The target was a bacterial Smr domain-containing protein, and the binder was an antibody Fv.

Target sequence: MNTFDPEEPIQIPIDGVLDLHTFSPKELPALLDDYIEACLQEGIRELRIIHGKGKGILRDRVRSLLSKHTSVESWSEAPLDAGGWGATLVRLRYTGVEGK

Starting design: VH: EVQLVESGGGLVQPGGSLRLSCAASGFMFGYRAMNWVRQAPGKGLEWVGEIKNESKGYTTHYAESVKGRFTISRDDSKNSLYLQMNSLKTEDTAVYYCARSTYQFYIRFSLFTGLDPWGQGTTVTVSS VL: DIVMTQTPLSLSVTPGQPASISCKSSQSLVDKYGLNYLNWVLQKPGQSPQRLIYEASNRDSGVPDRFSGSGSGTDFTLKISRVEAEDVGVYYCMQGYSLPTFGQGTKLEIK

Co-folded model of the target and the binder:
């Protein structure tokens, strides 16, 4: 990126919740990979990906990417109090020796 | 509790070799970049080198003062970091610390935020 | 290599009084987003180093709010508003913009 980008840096809390409403769909595969790696670094195995309810296009793309991801053990639709069909729960696969 | 414990320090003659170990616990070691930092007697801190995690290809980087003589490796199945020191010089005399890299994550990049935690250190003395 | 220069190298402070440590880098440590790759590290007597401040001004968890960091680019300052006995030790600045390098250290003592 060049030094004159007017866009302010946006910090991502690594707390297991990723809200996709503020991101470009073009960036989605890289964003998911990066977020999953950061979560594994922080020892977080359970994620909630918020994609919204809309026409389901973003949801379906998210779930397709998760199904292909080697670090994803499983995913499911969130219960109503966690976003329902506007969010997807993800369990990550830990590979290696657990450090707690 | 996150812990780093160094071992393998001792007395060695110039030109000799020594291998240091760092045992890690309390965090996902295999997903973290790791570092060695040293402190000569009565002196300040000097970064020695780093090794990245598997997803970054286990890439290593070294301070110029040790390049070609020191090799950093890791065994993620044992939660262990290593420093192989060859062709030792008297100026390599120091306490050696292992330390974990930390990052702040932003959209489209991460920012290196330093080293935390540090181990207790192990002493290497290179003397004839 | 980026050279980090600390002043003073030694500081003797009456308890309850402020302290200030300067760190200057030979090259800018700020990126295009305005984020600074500057840390402050404390080594208490007989202990290993511990991080105090990252990104020039962010306190690490458990660091008292009497510690504050400021500055950008090449000039950085660590301030302690009211020095306490537990604050004794050697303070290092460290840059992480490139391969890490440390300042010479500033020894803080109570007089």
């Amino acid at each position: 990126m060049n030094t004159f980008d007017p866009e302010e840096p946006i910090q991502i809390p690594i707390d297991g919740v990723l809200d996709l409403h503020t991101f470009s769909p073009k960036e989605l595969p890289a964003l998911l990979d990066d977020y999953i790696e950061a979560c594994l670094q922080e020892g977080i195995r359970e994620l909630r990906i918020i994609h919204g309810k809309g026409k389901g296009i973003l949801r379906d793309r998210v779930r397709s990417l998760l199904s292909k991801h080697t670090s994803v053990e499983s995913w499911s639709e969130a219960p109503l109090d966690a976003g329902g069909w506007g969010a997807t729960l993800v369990r990550l696969r830990y590979t290696g020796v657990e450090g707690k | 509790e996150v812990q780093l414990v160094e071992s393998g320090g001792g007395l060695v003659q110039p030109g000799g070799s020594l291998r240091l170990s760092c045992a890690a616990s309390g965090f996902m070691f295999g997903y973290r970049a790791m570092n060695w930092v040293r402190q000569a007697p009565g002196k300040g801190l000097e970064w020695v080198g780093e090794i990245k995690n598997e997803s970054k290809g286990y890439t290593t980087h070294y301070a110029e003062s040790v390049k070609g003589r020191f090799t950093i490796s890791r065994d993620d199945s044992k939660n262990s970091l290593y420093l192989q020191m060859n062709s030792l010089k008297t100026e390599d005399t120091a306490v050696y610390y292992c330390a974990r890299s930390t990052y702040q994550f932003y959209i489209r990049f991460s920012l290196f935020t330093g080293l935390d935690p540090w181990g207790q250190g192990t002493t290497v003395t290179v003397s004839s | 290599d980026i050279v980090m220069t600390q002043t003073p190298l030694s500081l003797s402070v009456t308890p309850g009084q402020p302290a200030s440590i300067s760190c200057k880098s030979s090259q800018s440590l700020v990126d295009k987003y305005g984020l600074n790759y500057l840390n402050w590290v404390l080594q208490k007597p007989g202990q290993s180093p511990q991080r105090l401040i990252y990104e020039a001004s962010n306190r690490d968890s458990g660091v008292p709010d009497r510690f504050s960091g400021s500055g950008s680019g090449t000039d950085f300052t660590l301030k302690i508003s009211r020095v306490e006995a537990e604050d004794v030790g050697v303070y290092y600045c460290m840059q992480g913009y490139s391969l890490p390098t440390f300042g010479q250290g500033t020894k803080l003592e109570i007089k």

The site combined an extended, largely hydrophobic loop (E7 to I14) with nearby helical surface rich in acidic side chains (E27 to E42) and a loop around Y94. Binder residues are prefixed HC (heavy chain) or LC (light chain), and unprefixed residues belong to the target. Numbering is sequential along each chain. In the starting design, CDR-H3 paired its backbone with I10 and I12, CDR-H1 and CDR-H2 met the helix around E37 and Q41, and CDR-L1 touched P9. All structures and effects described here were predicted by a structural model and, though plausible, were not verified by experiment.

## Trial 1: HC S55→E

HC S55, in CDR-H2, formed a hydrogen bond with E37. Replacing it with glutamate was expected to hurt, and the variant could not be placed reliably on the target. Repulsion between the new carboxylate and E37 was a plausible cause. The starting design remained the current lead.

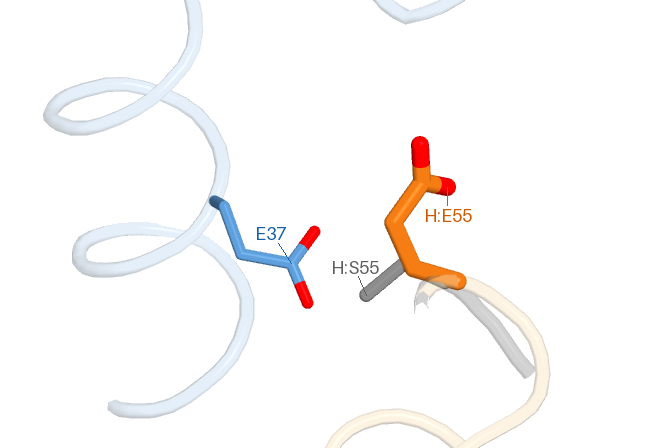
HC S55→E near E37, with the variant overlaid on the earlier pose (old side chain gray, new side chain orange, target residues blue). These views use one predicted model apiece and draw its polar contacts as dashes; the description keeps to bonds found in a majority of the models.

## Trial 2: HC N53→Y and HC I107→L

HC N53 (CDR-H2) hydrogen-bonded to E37, while HC I107 (CDR-H3) paired its backbone with I10 and lay against I10, I12 and F23. Together, the mutations were expected to help greatly, and the variant became the current lead.

HC Y53 hydrogen-bonded to Q41 as well as E37, and HC L107 kept the isoleucine's contacts, although framework residue HC N79 lost touch with V97. The tyrosine's longer reach or a better fit of leucine could have accounted for the gain, but the trial did not separate them.

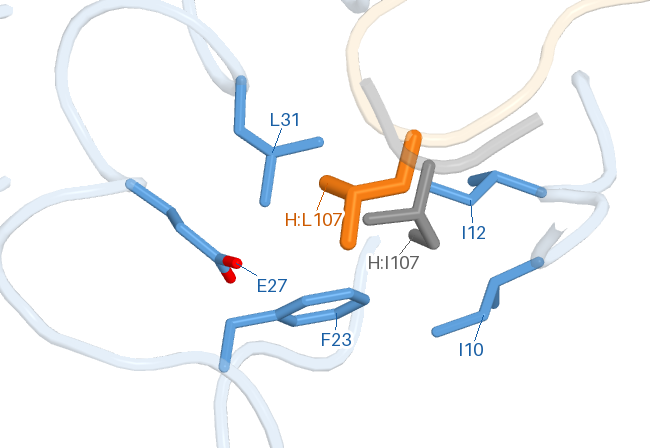
HC I107→L with I10, I12, F23, E27 and L31.

## Trial 3: HC F105→V

HC F105, in CDR-H3, made a backbone hydrogen bond with I12 and nestled among I12, I14, D34, Y35 and A38. Valine was expected to make little difference and was not adopted. It kept the backbone bond and contact with I12 and I14 but no longer reached the helix, suggesting that the aromatic ring was dispensable.

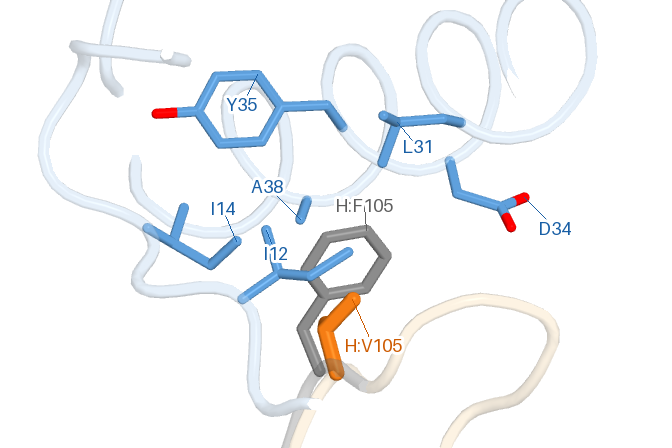
HC F105→V with I12, I14, D34, Y35 and A38.

## Trial 4: HC F105→Y and HC L107→I

This trial added a hydroxyl to HC F105, between the I12 loop and the helix, and restored isoleucine at HC 107, beside I10, I12 and F23. The combination was expected to hurt and was dropped.

HC Y105 hydrogen-bonded to Q41 and E42 but gave up packing against I12, D34 and Y35. HC I107 kept the leucine's contacts, and HC N79 gained a hydrogen bond to the V97 backbone. The new polar bonds may not have repaid the lost packing, though the reversion could also have contributed.

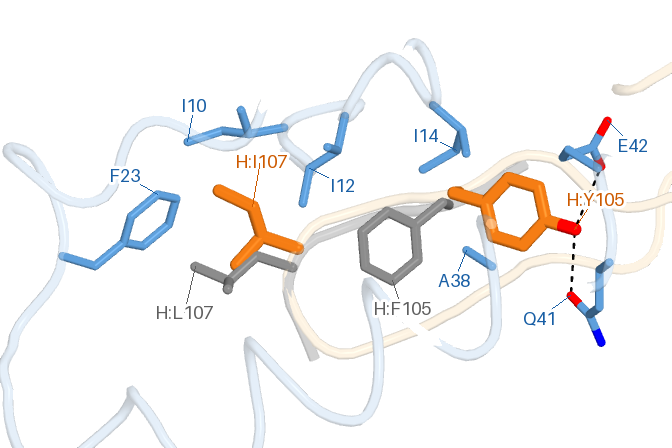
HC F105→Y and HC L107→I with I10, I12, I14, F23, A38, Q41 and E42.

## Trial 5: HC Y106→F

HC Y106, in CDR-H3, lay along P9, I10 and Q11. Removing its hydroxyl was expected to hurt, so tyrosine stayed. Phenylalanine touched the same residues, while nearby HC Q104 lost its hydrogen bond to Q11. The hydroxyl may have helped position the loop, but the contacts gave no firm explanation.

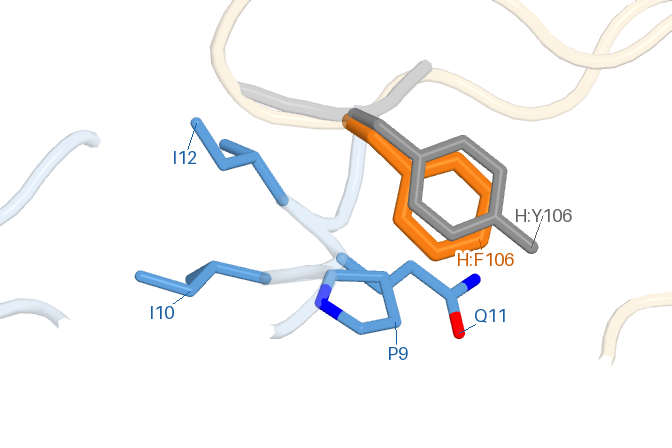
HC Y106→F alongside P9, I10, Q11 and I12.

## Trial 6: HC S55→P and HC R108→T

In the current lead, HC S55 only grazed E37, whereas HC R108 (CDR-H3) formed salt bridges with E7 and E27. These mutations were expected to hurt badly, and neither was kept. Neither new residue held a stable contact with the target. Loss of charge pairing was a likely cause, although proline could also have distorted CDR-H2.

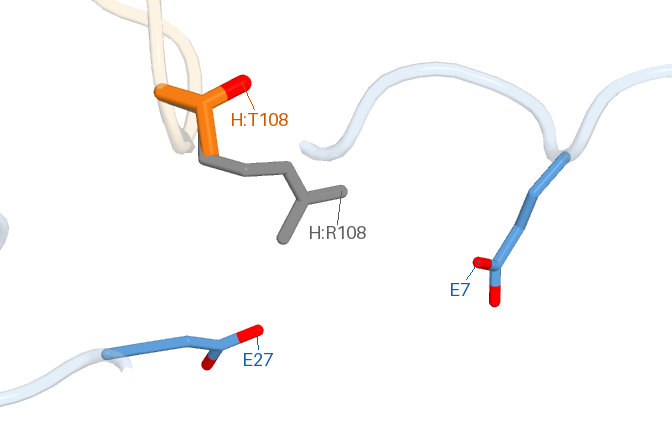
HC R108→T with E7 and E27.

## Trial 7: HC Y53→K and HC F105→R

Basic residues replaced HC Y53, which hydrogen-bonded to E37 and Q41, and HC F105, which sat between I12, I14 and the helix. Expected to hurt severely, the pair was discarded. No dependable binding arrangement emerged. Burying arginine among hydrophobic groups or losing the tyrosine's bonds may have outweighed any attraction to the acidic surface.

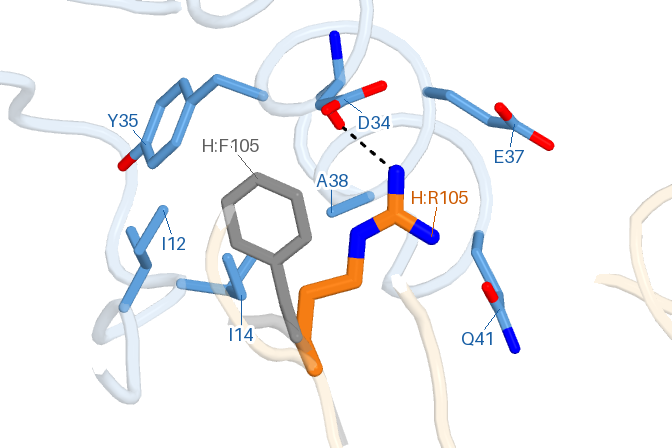
HC F105→R with I12, I14, D34, Y35, E37, A38 and Q41.

## Trial 8: HC Y31→V and LC Y33→L

HC Y31 (CDR-H1) rested against L40 and Q41, bonded to Q41 through its backbone and hydrogen-bonded to T95. LC Y33 (CDR-L1) touched P9. The expected net effect was negligible, and the current lead stood.

HC V31 retained the L40 and Q41 interactions but lost T95, while LC L33 touched E7 and P9. Aliphatic side chains thus appeared adequate at these positions, unless opposing effects had cancelled.

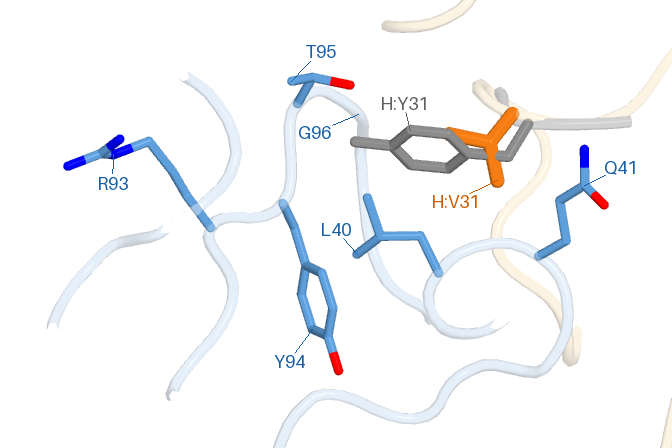
HC Y31→V with L40, Q41, Y94 and T95.

## Trial 9: HC F105→I and LC L35→I

Isoleucine replaced both HC F105, which spanned the I12 loop and the helix, and LC L35 (CDR-L1), which leaned on P9. The change was expected to hurt greatly and was not retained.

The binder shifted on the target. HC I105 moved toward Q41 and E42, HC L107 took over the I12 backbone bond and the contacts with D34 and Y35, and LC I35 left P9. HC Y31 lost its backbone bond to Q41, and HC R32 its salt bridge with E42. Branching close to the backbone at either mutated position might have disturbed the alignment.

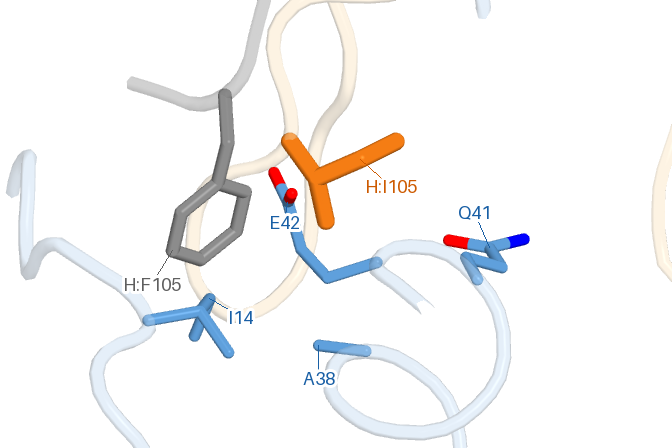
HC F105→I with I14, A38, Q41 and E42, the earlier binder overlaid on the new pose.

## Trial 10: HC R32→K and HC Q104→N

HC R32 (CDR-H1) lay against Q41, hydrogen-bonded to its backbone and formed a salt bridge with E42. HC Q104 (CDR-H3) touched and hydrogen-bonded to Q11. Shortening both was expected to hurt, leaving the current lead in place.

HC K32 kept the salt bridge and packing but lost the bond to the Q41 backbone, and HC N104 scarcely reached Q11. Preserving charge and polarity was apparently insufficient without the original geometry.

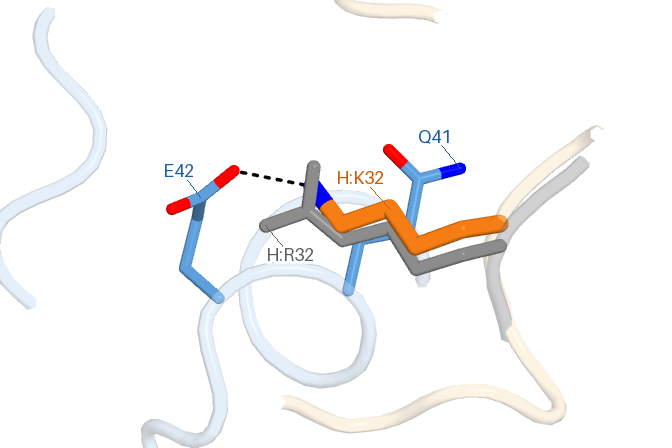
HC R32→K with Q41 and E42.

## Trial 11: HC S55→R

HC S55 made only marginal contact with E37. Arginine was expected neither to help nor to hurt, and serine was kept. HC R55 formed salt bridges with D33 and E37, and HC N79 bonded to the V97 backbone. The cost of desolvating and ordering a flexible side chain may have offset these additions.

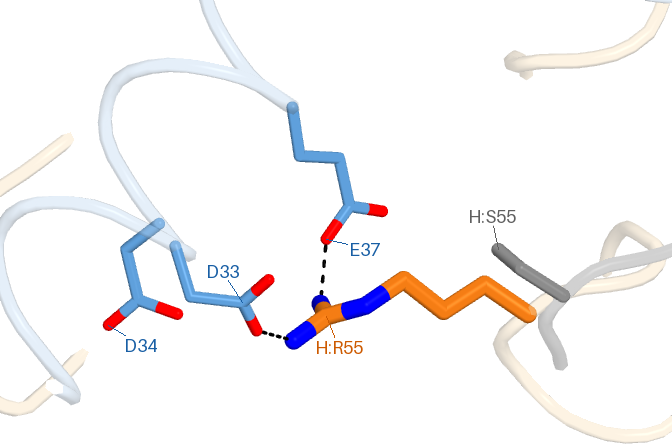
HC S55→R with D33, D34 and E37.

## Trial 12: HC Q104→N

HC Q104, the hydrogen-bonding partner of Q11, was now mutated alone. No appreciable change was expected, and the current lead was retained. Asparagine again hardly met Q11, so that bond appeared to matter little. This pointed to HC R32→K as the likelier liability in trial 10, and argued against the lost Q11 bond as the explanation for trial 5.

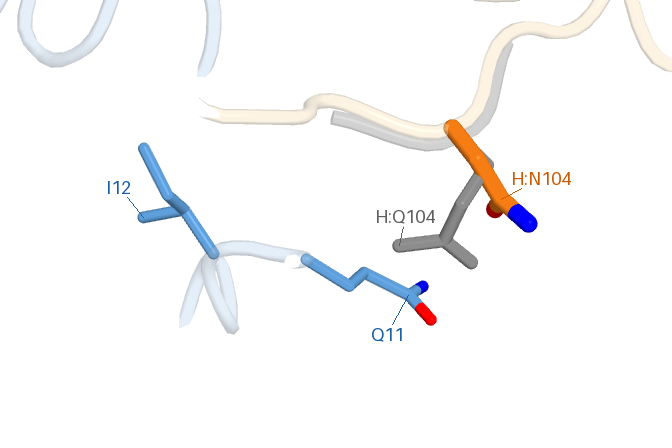
HC Q104→N with Q11 and I12.

## Trial 13: HC R32→P and LC Y33→L

HC R32 engaged Q41 and E42, and LC Y33 rested on P9. Mutating them together was expected to hurt substantially, and the variant was set aside. HC P32 lost the salt bridge and hydrogen bond and only brushed Q41, whereas LC L33 still touched P9. Because LC Y33→L had been tolerated in trial 8, the proline was the more probable cause.

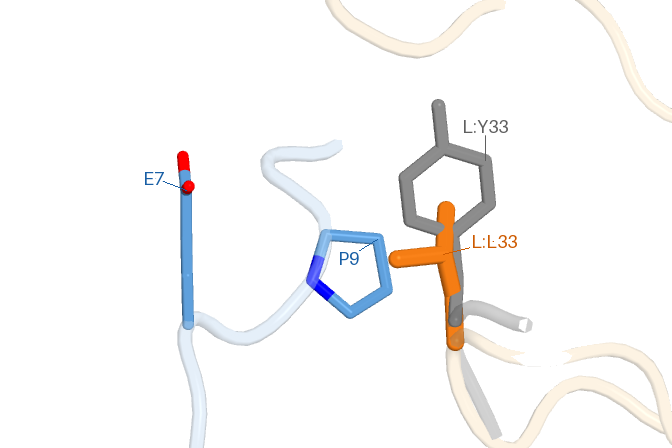
LC Y33→L with E7 and P9.

## Trial 14: HC F29→L and HC F105→N

HC F29 (CDR-H1) had no persistent target contact, while HC F105 touched I12, I14, D34, Y35 and A38. The mutations were expected to hurt and were not carried forward.

HC N105 kept the I12 backbone bond but packed only against I14, and HC Q104 lost its bond to Q11. A polar amide probably suited this hydrophobic patch poorly. HC L29, still without a stable target contact, could also have altered the support for CDR-H1.

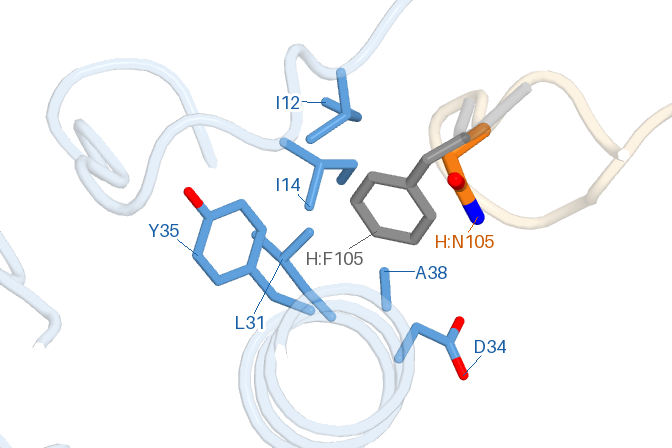
HC F105→N with I12, I14, D34, Y35 and A38.

## Trial 15: HC L107→S

HC L107 paired with the I10 backbone and sat against I10, I12 and F23. On its own, serine was expected to hurt greatly, so leucine remained. HC S107 preserved the pairing and added a hydrogen bond to the I10 backbone, but lost contact with I12. The position seemed to need hydrophobic bulk more than another polar bond.

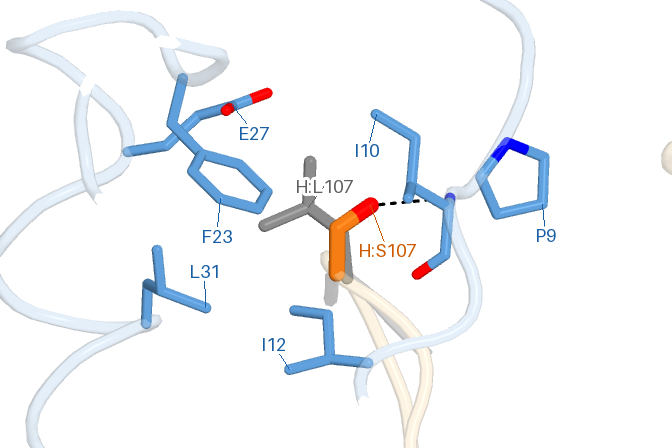
HC L107→S with I10, I12, F23, E27 and L31.

## Trial 16: LC L35→W

LC L35 lay against P9. Tryptophan there was expected to hurt markedly and was rejected. LC W35 merely skimmed Q11, and the binder moved, bringing HC F105 onto Q41 and E42 and HC Y106 onto I12. HC R32 lost its salt bridge with E42, and HC Y53 its bond to E37. The indole was probably unable to fit beside P9 without displacing the heavy chain.

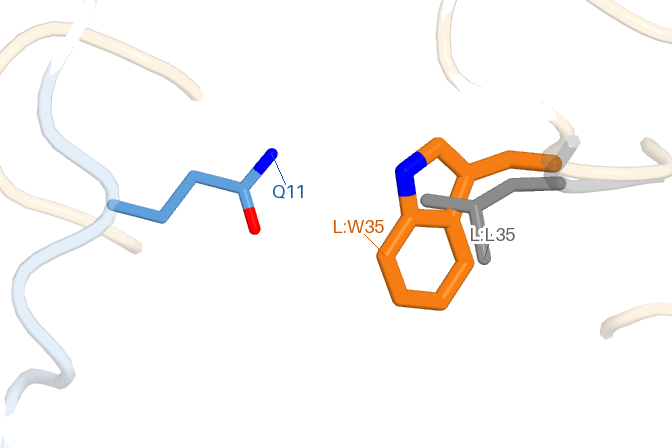
LC L35→W near Q11, the earlier binder overlaid on the new pose.

## Trial 17: HC F105→L

HC F105 bonded to the I12 backbone and contacted I12, I14, D34, Y35 and A38. Leucine was expected to help, and this variant became the current lead. HC L105 kept all these interactions except that with A38. Unlike valine, it still reached D34 and Y35, and it may have fitted more easily than the rigid ring, although the contacts alone did not explain the gain.

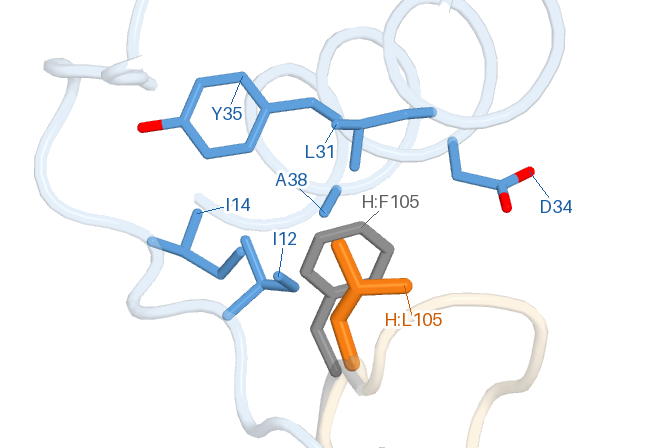
HC F105→L with I12, I14, D34, Y35 and A38.

## Trial 18: LC Y33→M

In the current lead, LC Y33 touched E7 and P9. Methionine was expected to be roughly neutral and was not adopted. It kept P9 and exchanged E7 for E8, consistent with a permissive position at the edge of the interface.

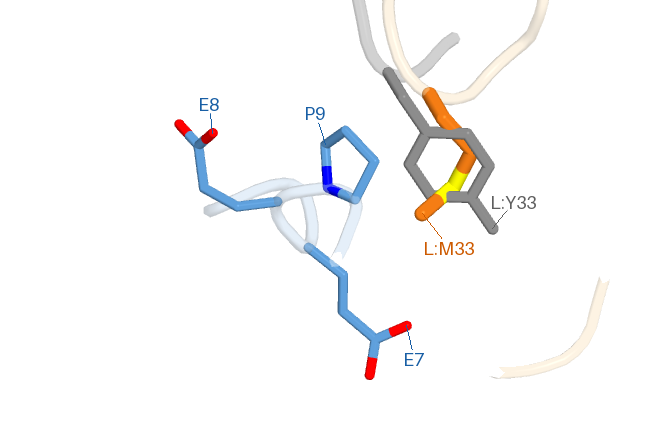
LC Y33→M with E7, E8 and P9.

## Resulting design and target preferences

The best design came from trial 17 and carried HC N53→Y, HC F105→L and HC I107→L. Together, these mutations were expected to help greatly relative to the start, and the interface was predicted with confidence.

Final design: VH: EVQLVESGGGLVQPGGSLRLSCAASGFMFGYRAMNWVRQAPGKGLEWVGEIKYESKGYTTHYAESVKGRFTISRDDSKNSLYLQMNSLKTEDTAVYYCARSTYQLYLRFSLFTGLDPWGQGTTVTVSS VL: DIVMTQTPLSLSVTPGQPASISCKSSQSLVDKYGLNYLNWVLQKPGQSPQRLIYEASNRDSGVPDRFSGSGSGTDFTLKISRVEAEDVGVYYCMQGYSLPTFGQGTKLEIK

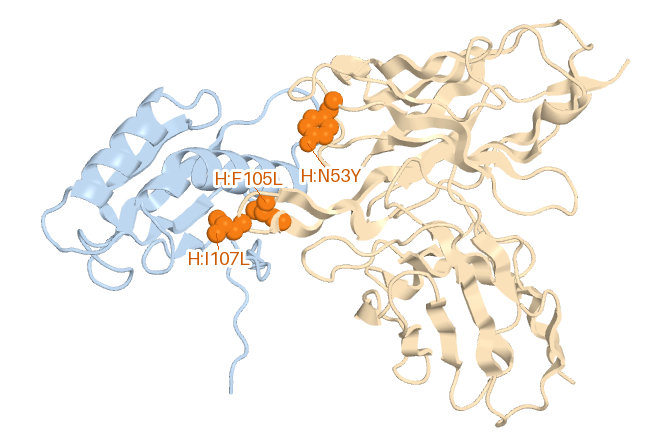
The whole final complex, with the target pale blue, the binder pale orange and the side chains that differ from the start as orange spheres.

The predictions favored a CDR-H3 that paired its backbone with I10 and I12 and filled the adjacent hydrophobic surface. Leucine was preferred at HC 105, against I12, I14, D34 and Y35, and served well at HC 107, which finally contacted I10, F23, E27 and L31. Between them, HC 106 favored tyrosine over phenylalanine. Around this core, the preferred design met polar and acidic groups with arginine at HC 32 (Q41 and E42), tyrosine at HC 53 (E37 and Q41) and arginine at HC 108 (E27), although these positions were mutated only in combinations. LC 35 favored leucine beside P9, while HC 31, HC 104 and LC 33 appeared more tolerant.

The predictions disfavored an acidic residue facing E37, a small polar residue at HC 107 and a bulky ring at LC 35. Less directly, they argued against polar or charged side chains at HC 105 and against replacing HC R32 or HC R108. Extra hydrogen bonds and salt bridges did not reliably improve predicted binding, which seemed to depend more on a well-fitted hydrophobic core and an undisturbed pose.